# Mutating a minibinder against a 2OG-Fe(II) oxygenase

## The starting design

The starting design was a 63-residue minibinder that laid two helices and their connecting loop against a 2OG-Fe(II) oxygenase from an Alphaproteobacteria bacterium. Every structure and binding effect described here was predicted by computation, not measured.

Target sequence: MSELPGPPIPTFVVWENAFTPDELDKLIAFGDGLAADTATLKSADSDGAIRLDIRVTQTAWMPPSEQSKWIYDRVQRVARNLNDKSYEFDLRGFSENFQYTIYHGTEGGHYDWHVDHGPLKQQRKFSISVQLSDASDYEGCDLEFHAGNKIETAPRTRGAVIAFPSYVLHRVTPCTRGTRKALVAWTTGPKLR

Starting binder: MDKLKEAFLKFVLSLEVLEFLEKDYDPKRAPKGLFPRIMKEKKKNAKDLFEEFLKEVEKEAKQ

Structure prediction before any mutation:
């Protein structure tokens, strides 16, 4: 029987100062340009999953490119540092394009309880969400995590990088006013240890 | 009813998490990492979510 004295395993971890305000403005301008050509994503994205979750968001893929390289490099560095400090998973970089997401209050943007790992997304090991909108730009739309017998809420601080294992149950509560923008990424890796 | 459905969904998802973790287990690496602690916590999480679901069932039965 394993004996596990030590600090609790965090449900999620946060890095608050990964980007300057100018960098966030540049990222948002780039993401908004991508989003202008994108259709609404629906719950059908959970193909092969046993769960039935509903997602109302506007999304755009942000592939690696000359324009996005600095974003990829920053997110990778922050994610590695956060992982090394808390989980020490063996992470092997990104195998999927980043996803620029927008939750609109006008349509009750949200994403019900889910996990990022699933039968068709088994490569996902570590999930990253970058808070892009200023907290005053929207109401509701909290990123919440199920942490044992309680709900933990991620900070709304602009520029916060929230990272968590892809098996963690989480949701985005309904947006009731304004717009929440985030950049989402997933790392890959071998079996967890 | 909405709370009942939410509690059921969370419990079902917690079982999916356990299935994923069992498939993502490498016994050659497990004693050296966090996996045993992760499994223990997620099993407890699933039990807690089942109990939460049962509480919601009891609330519906009293209506």
């Amino acid at each position: 029987m394993s004996e596990l004295p030590g600090p609790p395993i965090p449900t999620f971890v946060v890095w608050e100062n990964a980007f300057t305000p100018d960098e966030l403005d540049k990222l948002i301008a780039f993401g908004d340009g991508l989003a202008a050509d994108t259709a609404t994503l629906k719950s059908a994205d959970s193909d092969g999953a046993i769960r039935l979750d509903i997602r109302v968001t506007q999304t755009a893929w942000m592939p690696p490119s000359e324009q996005s390289k600095w974003i990829y490099d920053r997110v990778q560095r922050v994610a590695r540092n956060l992982n090394d400090k808390s989980y020490e998973f063996d992470l092997r970089g990104f195998s999927e394009n980043f996803q620029y997401t927008i939750y609109h209050g006008t349509e009750g943007g949200h994403y019900d309880w889910h996990v990022d790992h699933g039968p068709l997304k088994q490569q996902r090991k570590f999930s990253i969400s970058v808070q892009l909108s200023d907290a005053s730009d929207y109401e509701g739309c909290d990123l919440e995590f199920h942490a044992g017998n309680k709900i933990e809420t991620a900070p709304r601080t602009r520029g916060a990088v929230i990272a968590f294992p892809s098996y963690v149950l989480h949701r985005v509560t309904p947006c009731t006013r304004g717009t929440r923008k985030a950049l989402v990424a997933w790392t890959t890796g071998p079996k967890l240890r | 009813m909405d709370k009942l459905k939410e509690a059921f969904l969370k419990f079902v998802l917690s079982l999916e998490v356990l299935e994923f973790l069992e498939k993502d287990y490498d016994p050659k690496r497990a004693p050296k990492g966090l996996f045993p602690r992760i499994m223990k916590e997620k099993k407890k999480n699933a039990k807690d979510l089942f109990e939460e679901f049962l509480k919601e069932v009891e609330k519906e039965a009293k209506q």

Along binder helix 1, Glu6, Lys10 and Leu13 gathered around target Trp113, while Val17, Phe20 and Leu21 met target Tyr167. Binder Asp24 and the following loop lay along the target's C-terminal residues, Lys191 to Arg193. Helix 2 reached the target's N-terminal stretch through Arg37, target Tyr167 through Ile38 and Lys42, and target His146 through Leu49.

## The two helical faces

Step 1 introduced Glu6Trp/Leu49Tyr. Binder Glu6 had rested against and hydrogen-bonded to target Trp113 and formed a salt bridge with target Arg171; Leu49 had touched target His146. The predicted effect on affinity was detrimental, and the starting design was kept. Trp6 met target Trp113 and His146, and Tyr49 hydrogen-bonded to His146 and the Gly148 backbone. However, the salt bridge disappeared, and binder Lys10 and Leu13 came away from target Trp113, suggesting that the new rings displaced useful contacts.

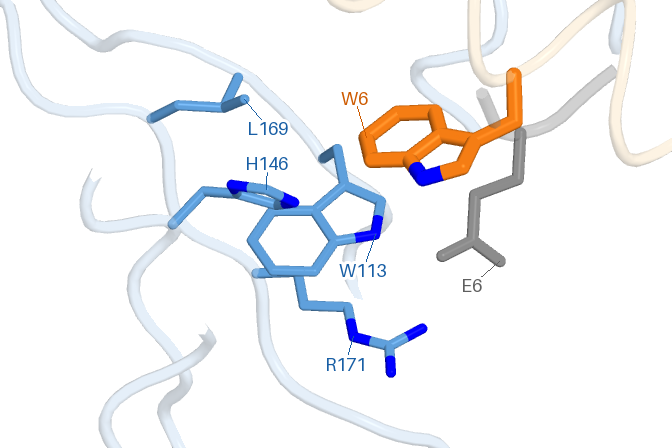
Glu6Trp beside target Trp113, His146 and Arg171, with the old side chain gray, the new one orange and target residues blue. Dashes in these pictures mark polar contacts in a single prediction; the text follows the consensus of the predictions, so the two can differ.

Step 2 tried Leu21Trp/Arg37Tyr. Binder Leu21 had leaned on target Tyr167, and Arg37 had lain against target Leu4 and Ile9 while hydrogen-bonding to the Pro7 backbone. The variant was predicted to bind far less avidly than the best design so far and was dropped. It could not be placed reliably on the target, so no new contacts were available to explain the result.

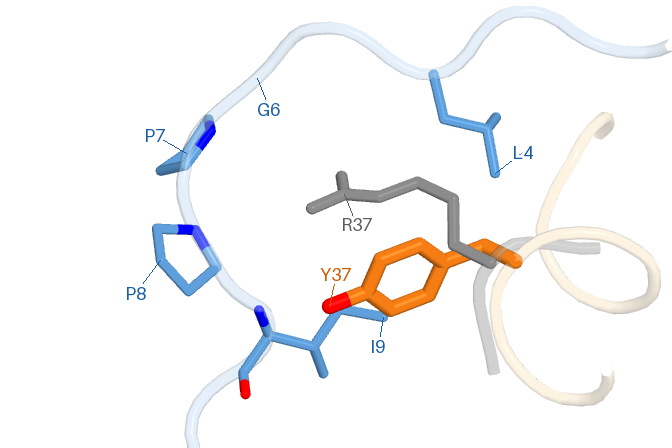
Arg37Tyr, overlaid on the earlier design's pose, near target Leu4, Pro7 and Ile9.

Step 3 made Arg29Lys/Leu49Trp. Arg29, in the binder loop, had formed a salt bridge with target Asp90, and Leu49 had contacted target His146. In this binder the pair was a setback for modelled binding and was set aside. Trp49 spread over target His146, Gly148 and Leu169, but Lys29 touched only target Arg193, and binder Leu34 left target Tyr87. The added packing may not have made up for the lost salt bridge.

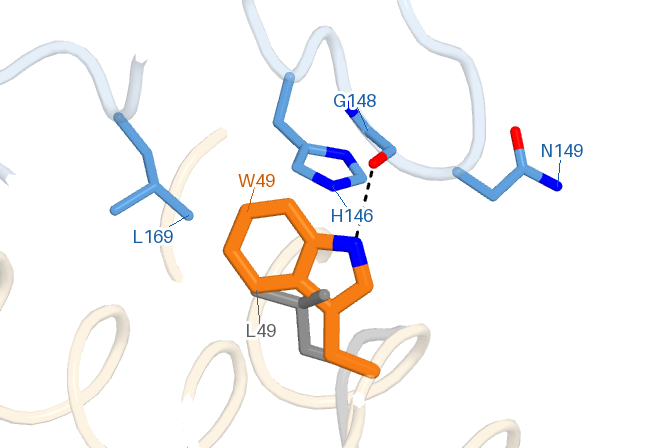
Leu49Trp with target His146, Gly148, Asn149 and Leu169.

## Around the target's termini

Step 4 introduced Asp24Asn/Ala30Ser. Binder Asp24, at the end of helix 1, had formed a salt bridge with target Lys125, touched Lys191 and hydrogen-bonded to the Leu192 backbone. Ala30, in the binder loop, had no lasting contact. Computationally, this variant bound more favorably than the best design so far, and both mutations were carried forward. Asn24 exchanged the salt bridge for a hydrogen bond to target Gln122 and kept its backbone pairing with Leu192, while Ser30 grazed target Arg193. Binder Phe20 now reached target Gln122 too, and binder Asp26 paired its backbone with that of target Leu192. The neutral amide may have seated this segment better, although neither mutation was tested alone.

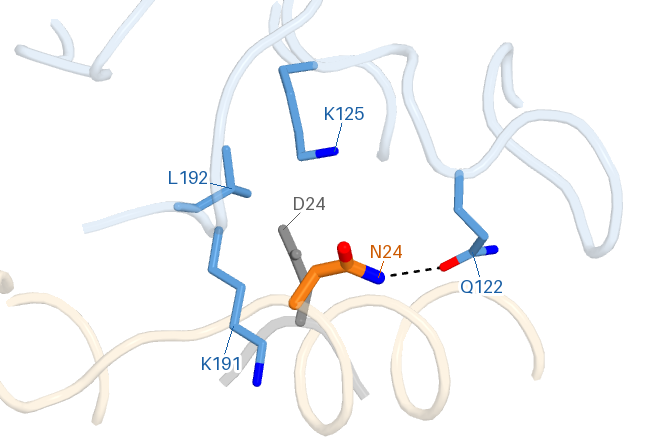
Asp24Asn among target Gln122, Lys125, Lys191 and Leu192.

Step 5 tried Val17Ile/Arg37His. Binder Val17 had touched target Tyr167. Arg37 had stretched along target Leu4, Pro5, Gly6 and Ile9, hydrogen-bonding to the backbone at Pro5 and Pro7. The expected effect on affinity was detrimental, and the pair was discarded. Ile17 added a contact with target Val115, but His37 held no steady contact, and binder Leu34 lost target Ile9. Histidine probably lacked the reach that lets arginine donate hydrogen bonds to this proline-rich backbone.

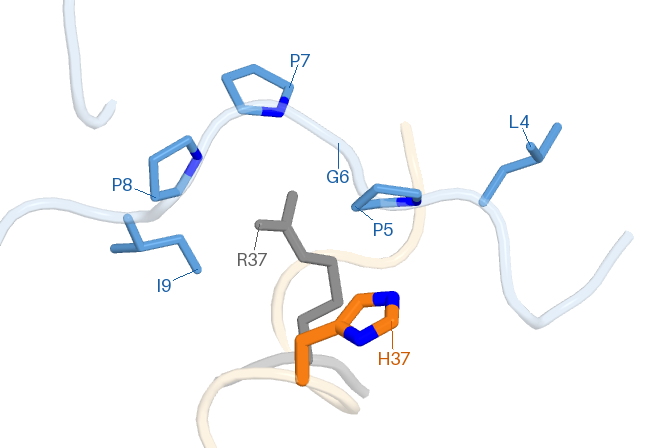
Arg37His alongside the target stretch from Leu4 to Ile9.

Step 6 made Ser30His/Leu34Gln. Binder Ser30 had only brushed target Arg193, and Leu34, early in helix 2, had rested on target Ile9. The variant was expected to bind much less avidly than the best design so far and was not kept. His30 lay against target Arg193, and Gln34 gave up Ile9 for a hydrogen bond to the target's Tyr87 backbone. Binder Phe20 and Asn24 both lost target Gln122, so the cost may have included a shift at the end of helix 1.

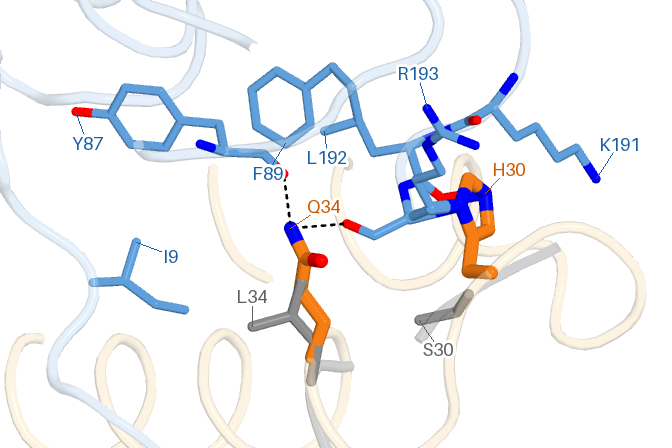
Ser30His/Leu34Gln near target Ile9, Tyr87, Phe89 and Arg193.

Step 7 introduced Asn24Tyr/Leu49Ser. Binder Asn24 had hydrogen-bonded to target Gln122 and the Leu192 backbone, and Leu49 had sat against target His146. Together the mutations were a large setback for predicted binding and were dropped. No dependable binding arrangement emerged. Tyrosine may have been too bulky for the asparagine's place, but there were no contacts to confirm this.

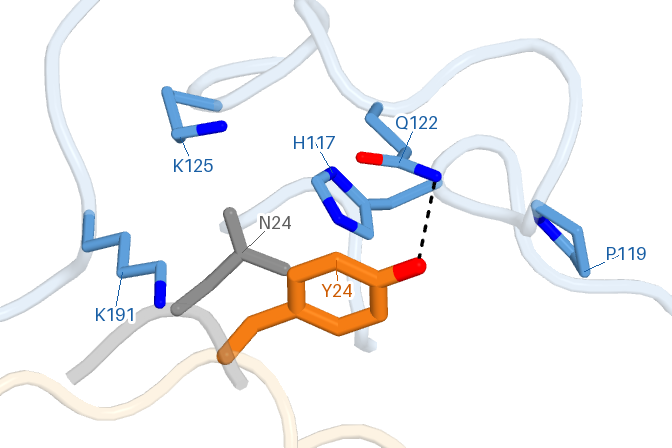
Asn24Tyr with target His117, Gln122, Lys125 and Lys191.

Step 8 tried Tyr25Phe/Leu34Lys. Tyr25, in the binder loop, had skimmed target Lys191 and Leu192, and Leu34 had touched target Ile9. In the computation, this binder bound more favorably than the best design so far and replaced it. Phe25 settled against target Leu192 and Arg193. Lys34 kept target Ile9, added Arg193 and hydrogen-bonded to the backbones of Tyr87 and Arg193. Unlike glutamine, lysine apparently offered both a hydrocarbon stem long enough for packing and a polar tip. The closer fit of Phe25 could also have contributed.

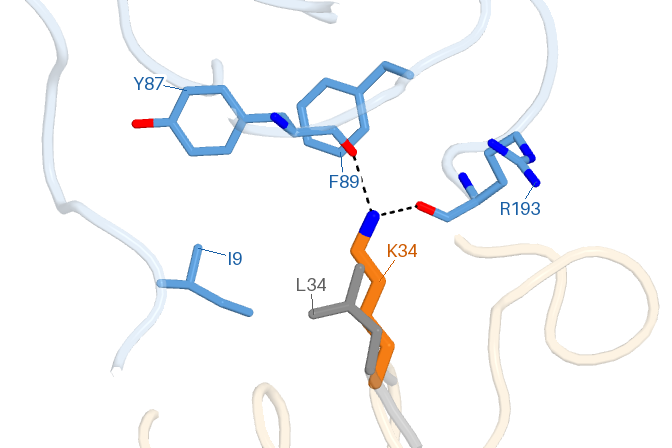
Leu34Lys among target Ile9, Tyr87, Phe89 and Arg193.

## The edge near target His146

Step 9 made Lys5Glu/Asn45Leu. Lys5, on binder helix 1, had no persistent target contact, and Asn45, on helix 2, had hydrogen-bonded to target His146. The computed effect on affinity was beneficial, and both mutations were retained. Glu5 stayed off the target, while Leu45 lay against target Gly148. Binder Lys10 took over hydrogen bonding to target His146, binder Leu49 left that residue, and binder Met1 reached target Asp112. Leucine may have suited the surface left open by glycine, although an indirect effect of the charge reversal could not be excluded.

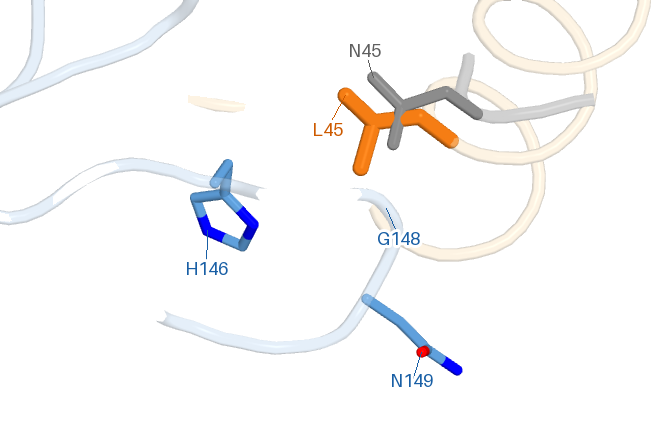
Asn45Leu beside target His146, Gly148 and Asn149.

## The Tyr167 patch and the binder loop

Step 10 introduced Phe20Glu/Leu21Ile. Binder Phe20 had spanned target His117, Gln122 and Tyr167, and Leu21 had also met Tyr167. The variant was predicted to bind far less avidly than the best design so far and was rejected. Ile21 preserved its contact, but Glu20 retained only target His117. A carboxylate was probably a poor substitute for a broad nonpolar ring on this partly aromatic surface.

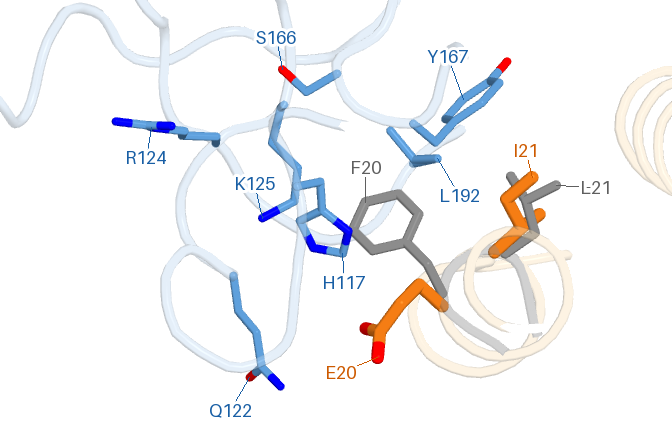
Phe20Glu/Leu21Ile with target His117, Gln122 and Tyr167.

Step 11 tried Pro31Leu/Arg37Tyr. Pro31, in the binder loop, had made glancing contact with target Arg193. Binder Arg37 had lain on target Leu4 and hydrogen-bonded to the backbone at Leu4 and Gly6. In this binder the pair was a major setback for computed binding and was not adopted. Leu31 reached target Phe89 and Leu192, and Tyr37 covered target Pro5, Gly6 and Ile9, keeping the Gly6 hydrogen bond. Yet binder Asn24 lost its backbone pairing with target Leu192, and Phe20 lost target Gln122. Replacing the rigid proline may have reshaped the loop at their expense.

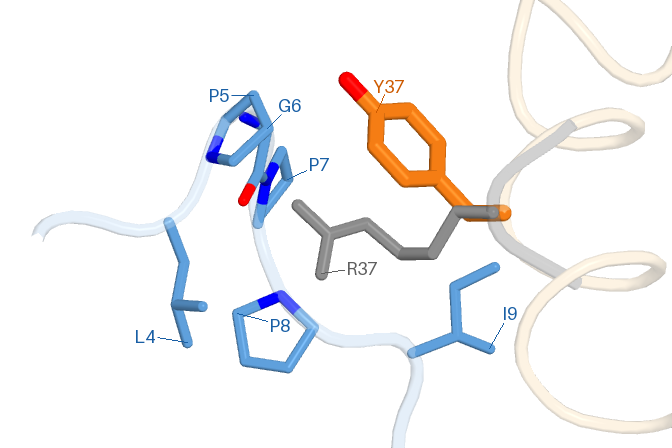
Arg37Tyr next to target Leu4, Pro5, Gly6 and Ile9.

Step 12 made Leu13His/Phe20Leu. Binder Leu13 had nestled among target Trp113, His114 and Leu169, and Phe20 had covered target His117, Gln122 and Tyr167. Computationally, the variant bound much less favorably than the best design so far, which stayed in place. His13 kept only target Leu169, and Leu20 only target His117. Both patches thinned, suggesting that polarity was unwelcome at 13, that hydrophobicity without a ring was insufficient at 20, or both.

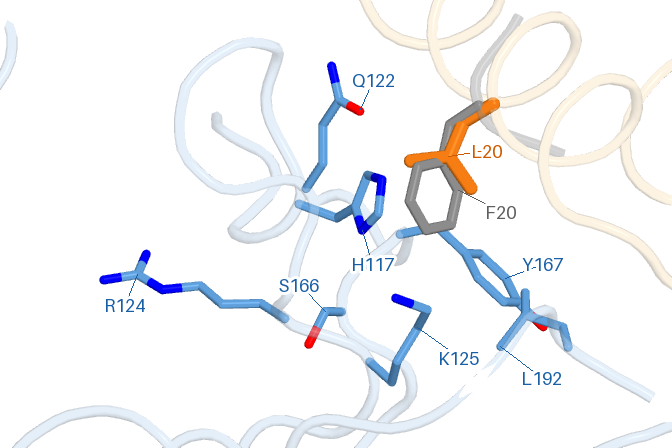
Phe20Leu near target His117, Gln122 and Tyr167.

Step 13 introduced Phe25Met/Pro36Leu. Binder Phe25 had rested on target Leu192 and Arg193, and Pro36, in helix 2, had just reached target Leu4. The modelled effect on affinity was detrimental, and neither mutation was kept. Leu36 made fuller contact with target Leu4, but Met25 lost target Arg193. Binder Glu6 also lost its salt bridge to target Arg171, and Phe20 its contact with target Gln122. Flexible methionine may have braced the loop less well than a flat ring.

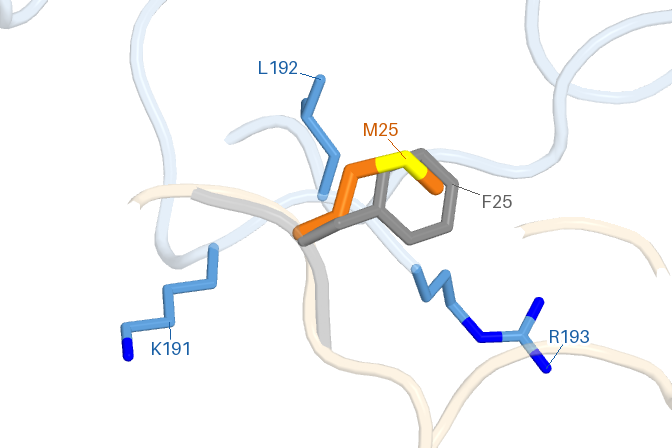
Phe25Met beside target Lys191, Leu192 and Arg193.

Step 14 tried Val17Thr/Phe20Lys. Both binder residues had touched target Tyr167, with Phe20 extending to target His117 and Gln122. The variant was expected to bind far less avidly than the best design so far and was discarded. Its position on the target was too uncertain to read contacts from. Making this hydrophobic face polar and charged was a plausible cause.

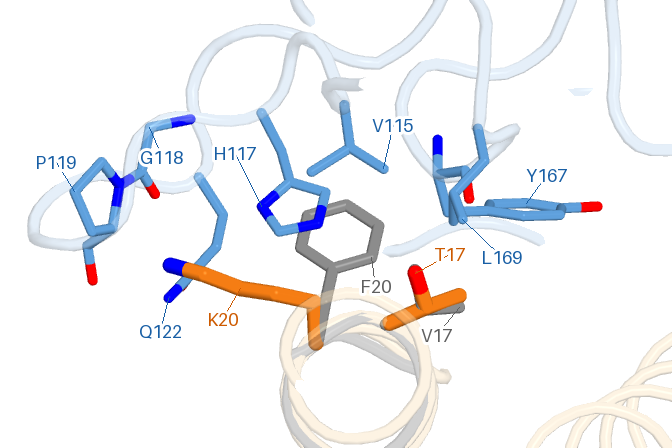
Val17Thr/Phe20Lys, overlaid on the earlier design's pose, near target Val115, His117, Gln122 and Tyr167.

Step 15 made Glu16Lys/Ser30Glu. Glu16, on binder helix 1, had lightly touched target His117, and Ser30 had by now settled against target Arg193. The pair was a large setback for predicted binding and was dropped. Lys16 found no stable partner. Glu30 stayed against target Arg193 without forming a salt bridge, while binder Arg29 lost its backbone hydrogen bond to that residue and Lys34 its packing there. Binder Phe20 again lost target Gln122. As with histidine, a larger side chain at 30 may have disturbed its neighbors.

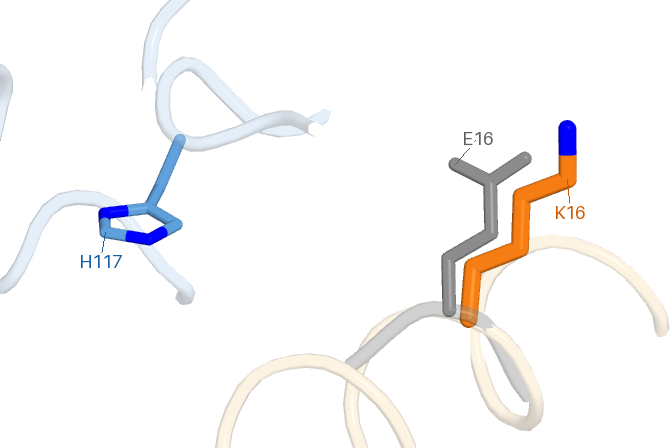
Glu16Lys with target His117.

## The whole interface

The best design overall came from step 9 and carried Lys5Glu/Asp24Asn/Tyr25Phe/Ala30Ser/Leu34Lys/Asn45Leu. It was predicted to bind far better than the starting design, and its interface was modelled with confidence.

Final binder: MDKLEEAFLKFVLSLEVLEFLEKNFDPKRSPKGKFPRIMKEKKKLAKDLFEEFLKEVEKEAKQ

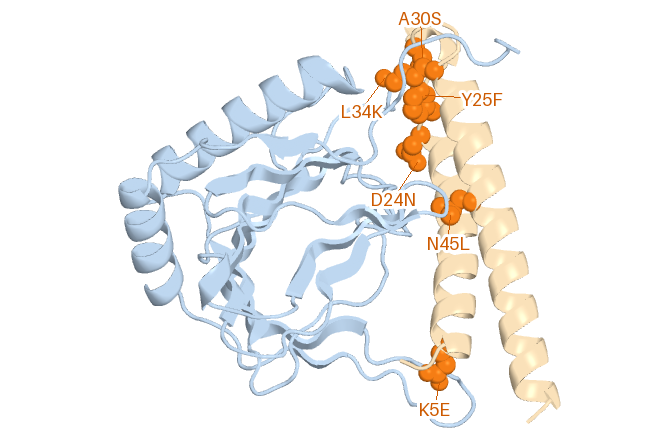
The final complex, with the target pale blue, the binder pale orange and side chains that differ from the start as orange spheres.

## What the target wants from a binder

Because mutations came in pairs, preferences at single positions remained inferences. On helix 1, the predictions favored a hydrophobic face: Leu13 against target Trp113 and Leu169, Val17 and Leu21 against target Tyr167, and aromatic Phe20 across target His117, Gln122 and Tyr167. Acidic Glu6 flanked this face, paired with target Arg171.

Near the target's C-terminus, they favored a neutral amide at binder position 24, phenylalanine at 25, arginine at 29 for target Asp90, a small residue at 30 and proline at 31. On helix 2, they favored long, positively charged hydrogen-bond donors, Lys34 and Arg37, for the target's loop backbones, with Leu45 against target Gly148.

The predictions argued against polar residues on the hydrophobic face, rings in place of Arg37, and added bulk at binder positions 6, 24, 30 and 49. They also disfavored new contacts that came at the cost of the binder's hold on target Gln122 or the Leu192 backbone.